Sequence variants of a nanobody directed at a LuxR C-terminal-related transcriptional regulator

Target, a LuxR C-terminal-related transcriptional regulator from Solirubrobacterales: MLPVRLAAARKAARLDRATPNHDELSERELTVLRHLRGGLSEREIAAELYLSFNTVHSHVKSIYRKLGVSSRAAAVERARDFT

Starting nanobody, numbered sequentially along the chain: QVQLVESGGGLVQAGGSLRLSCAASGFGSDEYNIAWYRQAPGKEREWVAAISENKKKARYADSVKGRFTISRDNAKNTVYLQMNSLKPEDTAVYYCNVFLEPKKGKLKFYWGQGTQVTVSA

All structures and mutation effects were inferred from a model's predictions of the interface, and none was measured.

(1) L107E, in CDR3, ranked worse than the starting sequence, which remained the parent. The model could not place either nanobody reliably on the target, so no contact explained the effect of exchanging leucine for an acid.

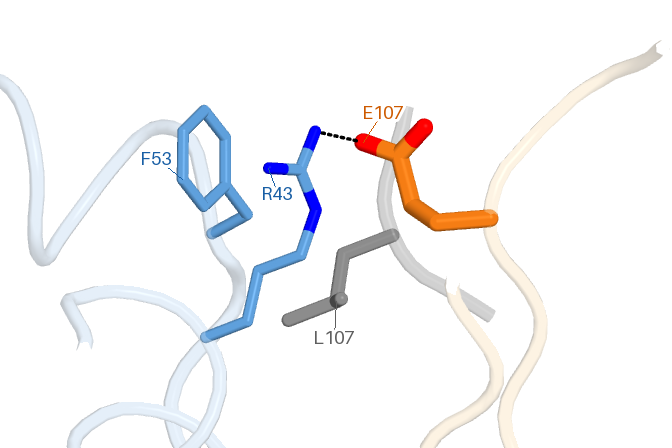
L107E near target R43 and F53, with the parent overlaid on the variant's pose, the old side chain in gray, the new one in orange and target residues in blue. These views use one predicted model apiece and draw its polar contacts as dashes; some don't hold up in repeat predictions, and the text doesn't count them.

(2) F109Y, also in CDR3, reduced predicted binding and was dropped. The mutation added a hydroxyl to the aromatic ring, but the binding mode stayed uncertain and offered no structural explanation.

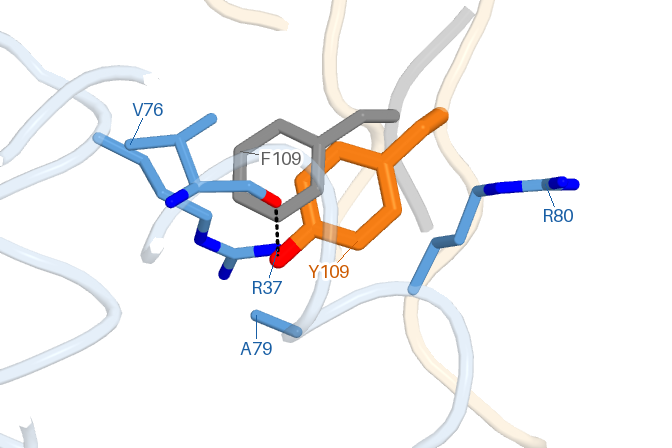
F109Y near target R37, V76, A79 and R80, with the parent overlaid on the variant's pose.

(3) With K106S in CDR3, predicted binding was essentially unchanged. The variant did adopt a defined pose, in which the serine hydrogen-bonded to target E24 and lay against E24 and S26. This brought no clear advantage, and the parent sequence kept its lysine.

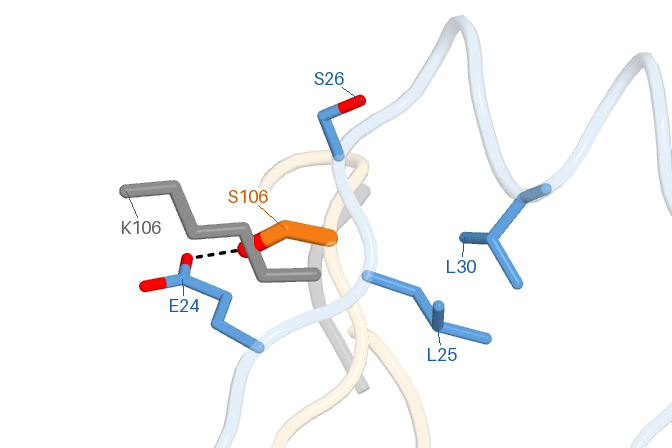
K106S with target E24, L25, S26 and L30.

(4) F99L+F109V, both in CDR3, ranked better and became the parent sequence. Where the start had no settled pose, L99 now rested against target R78 and F82. V109 contacted target D23 and formed a backbone-to-backbone hydrogen bond with it. Smaller hydrophobic side chains may have let the loop fit more closely, and β-branched valine suits an extended backbone, but neither mutation was tested alone.

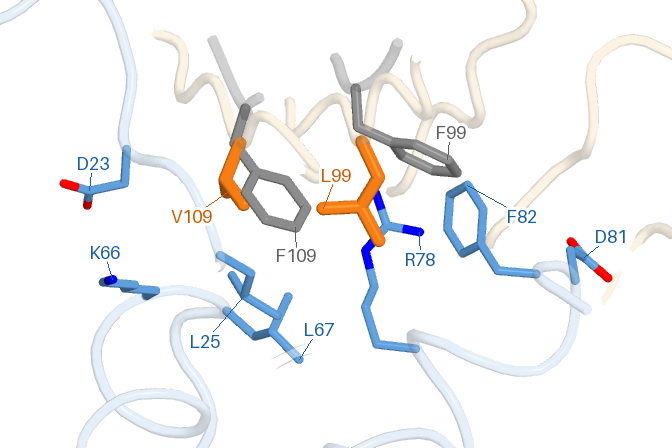
F99L+F109V with target residues including D23, L25, R78 and F82.

(5) A35Q, in CDR1, made the nanobody far less likely to bind, by the model, and was rejected. The parent's alanine sat against target R78, whereas the variant could not be placed with confidence. There was probably too little room for glutamine beside the arginine.

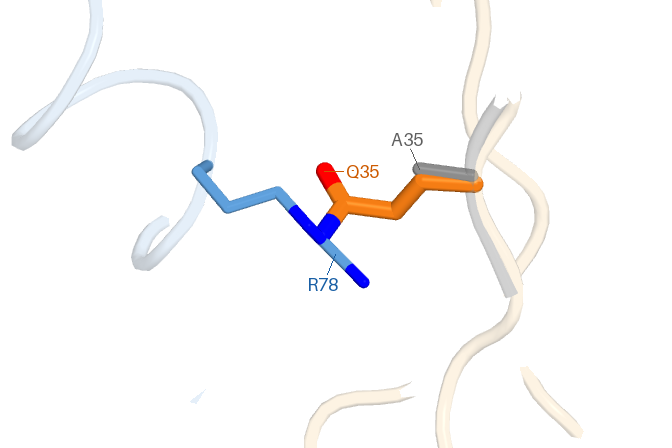
A35Q beside target R78, with the variant overlaid on the parent's pose.

(6) A35I+S52N, in CDR1 and CDR2, ranked far worse and was not kept. In the parent, A35 met target R78 and S52 only grazed target D81; the variant had no reliable pose. Crowding at position 35 would fit both glutamine and the nonpolar isoleucine, although S52N may also have contributed.

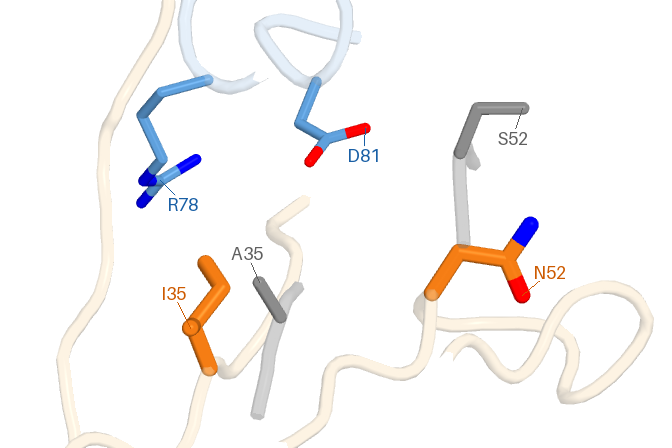
A35I+S52N with target R78 and D81.

(7) For A35E+K106N, in CDR1 and CDR3, predicted binding fell sharply, and the parent was retained. The defined pose disappeared, along with the A35 contact to target R78 and the salt bridge from K106 to target E24. Glutamate could in principle pair with arginine, but every larger residue tried at position 35 accompanied a severe loss. This suggested a size limit, though the effect of K106N was not separated.

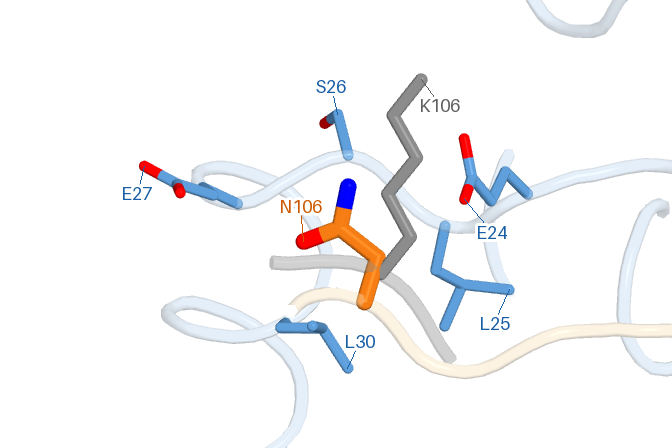
K106N with target E24, L25, S26, E27 and L30.

(8) L107E, now made on the F99L+F109V parent, was expected to reduce affinity greatly and was discarded. L107 had formed a backbone hydrogen bond with target L25 while its side chain nestled among target L25, L30 and F82. With glutamate, the model found no convincing arrangement, plausibly because burying a charge in this hydrophobic patch is costly.

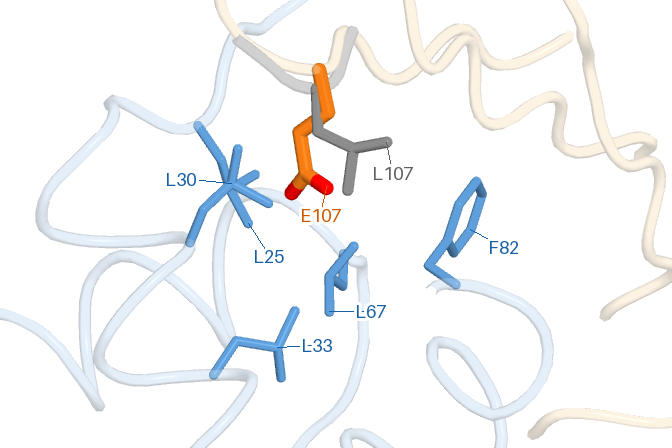
L107E near target L25, L30, L33, L67 and F82, with the variant overlaid on the parent's pose.

(9) E101K, in CDR3, greatly improved predicted binding and was carried forward. Glutamate and lysine both lay against target F82, but the pose shifted. Binder N33 gained a hydrogen bond to target D81, L99 reached target A79 and K106 reached target S26, while K108 left target E24. Reversing the charge may have suited a site with several acidic residues. K101 itself formed no salt bridge, however, so its own contacts did not explain the gain.

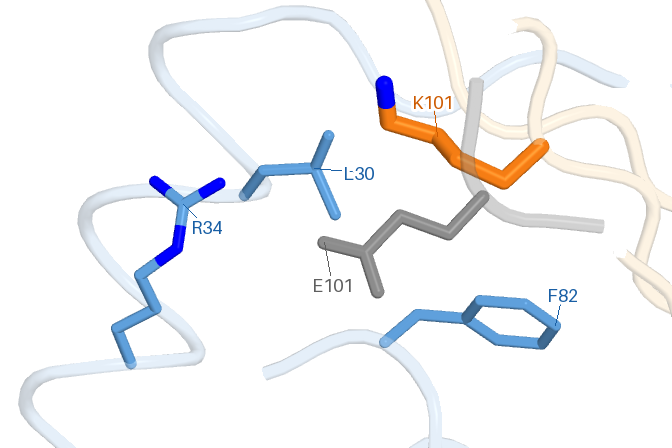
E101K with target L30, R34 and F82.

(10) L107T+Y110W, both in CDR3, ranked far worse than the E101K parent and was set aside. T107 kept the backbone bond and contact with target L25 but lost target L30 and F82. Y110 had touched target P20 and H22, whereas W110 touched N21 and H22 and hydrogen-bonded to N21. As the pose moved, binder N33 traded its hydrogen bonds to target R78 and the D81 side chain for one to the D81 backbone, and left F82. The tryptophan's new bonds apparently could not offset these losses.

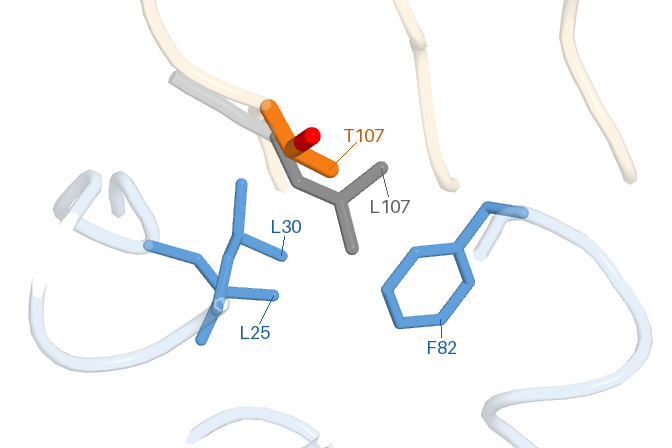
L107T with target L25, L30 and F82.

(11) The CDR3 pair L107S+V109Y was much less likely to bind, by the model, and the parent stood. L107 and V109 had held the loop against target L25 and D23 through backbone bonds, but the variant's placement was unresolved. Serine would leave the hydrophobic patch unfilled and tyrosine might crowd the neighboring segment; either could account for the result.

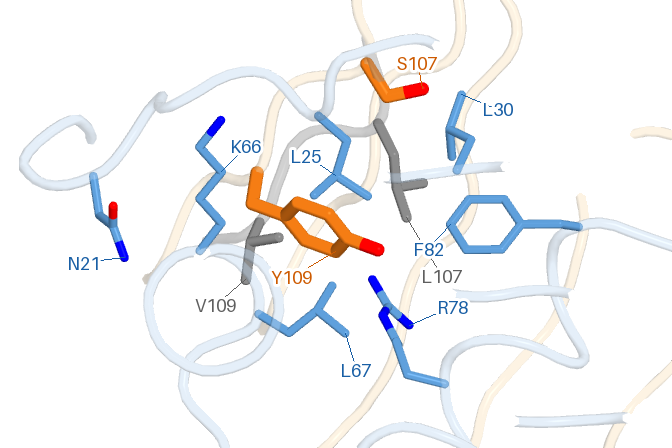
L107S+V109Y with target residues including N21, L25, L30 and F82.

(12) L107T alone strongly reduced predicted binding and was not adopted. Threonine preserved the backbone bond to target L25 and contacts with L25 and F82, but did not reach L30. Binder V109 gained contact with target L25, while the Y37 hydrogen bond to target R78, the L99 contact with A79 and the K106 salt bridge to E24 were lost. Backbone pairing thus seemed insufficient without leucine's longer, nonpolar side chain, and this mutation could explain the loss in variant 10 without Y110W.

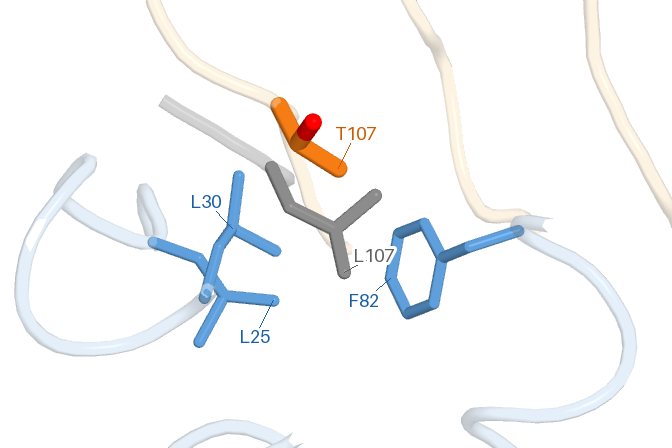
L107T with target L25, L30 and F82.

(13) S52Y+K106V, in CDR2 and CDR3, ranked about level with the parent, which was kept. Serine had only brushed target D81; tyrosine lay against it and hydrogen-bonded to the backbone of target E77. V106 gave up the salt bridge to target E24 but still covered E24, L25 and S26, and added E27. Elsewhere, the backbone of binder E53 bonded to target D81, and Y37 lost its bond to target R78. Gains and losses may have cancelled.

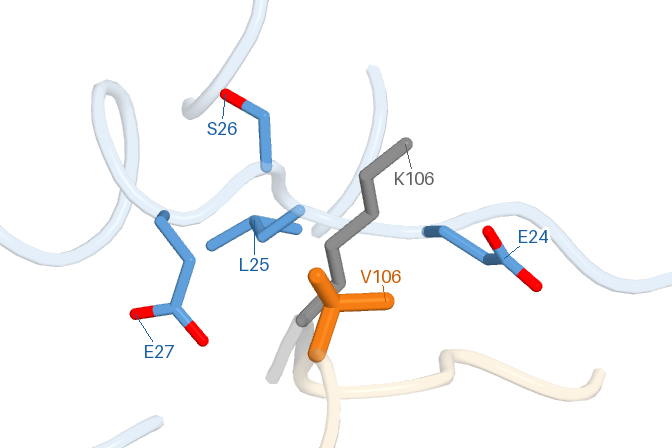
K106V with target E24, L25, S26 and E27, with the parent overlaid on the variant's pose.

(14) A50V, in CDR2, was expected to enhance affinity and became the new parent sequence. Alanine had no consistent target contact, and valine made only a light one with target R78. Nearby, binder W47 gained contact with R78 and a hydrogen bond to the backbone of target A74, and S52 bonded to target D81. The added bulk probably helped indirectly, by positioning its neighbors against the target's C-terminal helix.

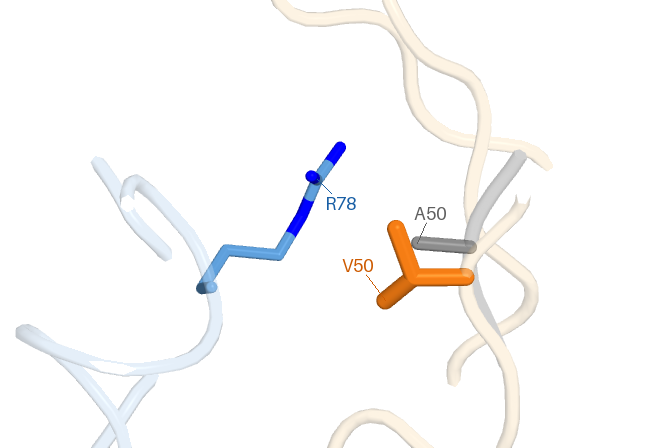
A50V beside target R78.

(15) K55S, in CDR2, left predicted binding about the same and was not retained. Neither lysine nor serine engaged the target consistently, as would be expected for a position outside the interface.

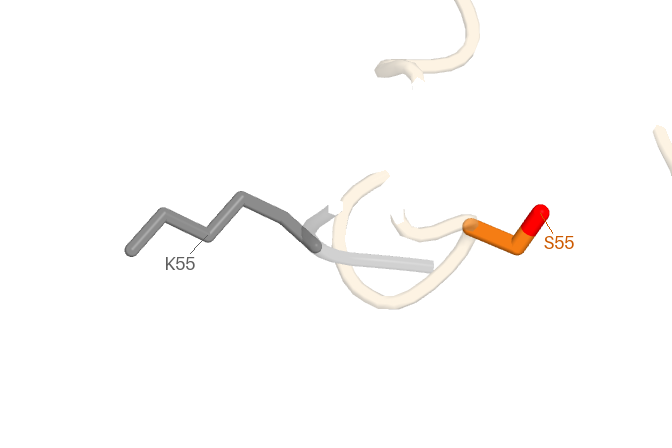
K55S, with the parent overlaid on the variant's pose and no target residue close enough to be drawn.

(16) V98E+Y110T, both in CDR3, ranked much like the parent and did not replace it. Glutamate, like valine, only skimmed target R78 and formed no salt bridge. Threonine preserved the tyrosine's contact with target H22. Binder Q1 gained contact with target H22, and W111 met target N21 through a backbone bond, while E31 left target F82 and K108 left H22. The rearrangement appeared to be an even trade at the edge of the interface.

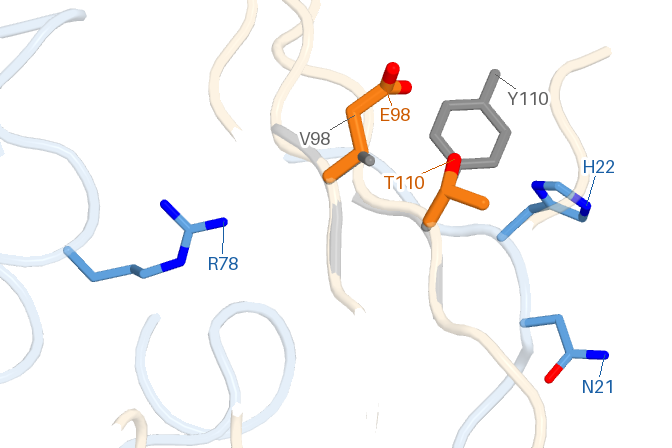
V98E+Y110T with target N21, H22 and R78, with the parent overlaid on the variant's pose.

The best design carried A50V+F99L+E101K+F109V. It ranked far better than the start and had a confidently predicted interface.

Final sequence: QVQLVESGGGLVQAGGSLRLSCAASGFGSDEYNIAWYRQAPGKEREWVAVISENKKKARYADSVKGRFTISRDNAKNTVYLQMNSLKPEDTAVYYCNVLLKPKKGKLKVYWGQGTQVTVSA

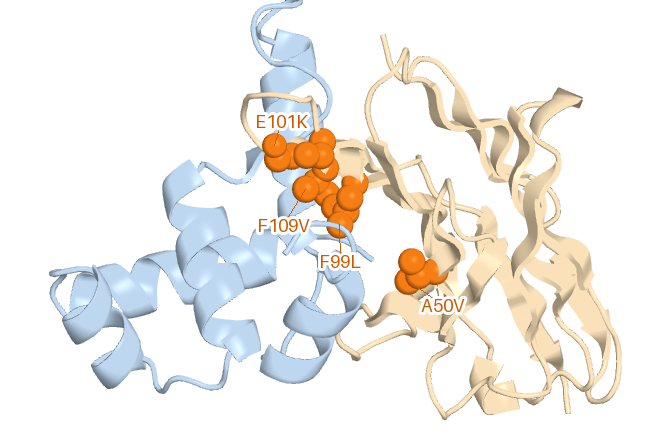
The final complex, with the target in pale blue, the nanobody in pale orange and side chains that differ from the start as orange spheres.

The predictions favored a binder that engages two parts of this target. Along the target's D23–L25 strand, CDR3 paired backbone to backbone through V109 and L107. Position 107 called for a sizeable hydrophobic side chain, here leucine against target L25 and F82. Leucine at 99, introduced together with V109, covered target L67, R78, A79 and F82, and lysine at 101 was strongly preferred to glutamate.

Around the target's C-terminal helix, R78 received hydrogen bonds from binder N33, Y37 and N97 and lay against A35 and W47. Binder R59 formed salt bridges with target E77 and D81, and N33 and S52 also bonded to D81, although N33, Y37, W47, R59 and N97 were never varied. Here the model favored a small residue at 35 and valine over alanine at 50.

Position 55 accepted serine, and positions 52, 98, 106 and 110 tolerated some changes made in pairs. The predictions argued most clearly against enlarging position 35, putting a polar or charged residue at 107, and keeping glutamate at 101.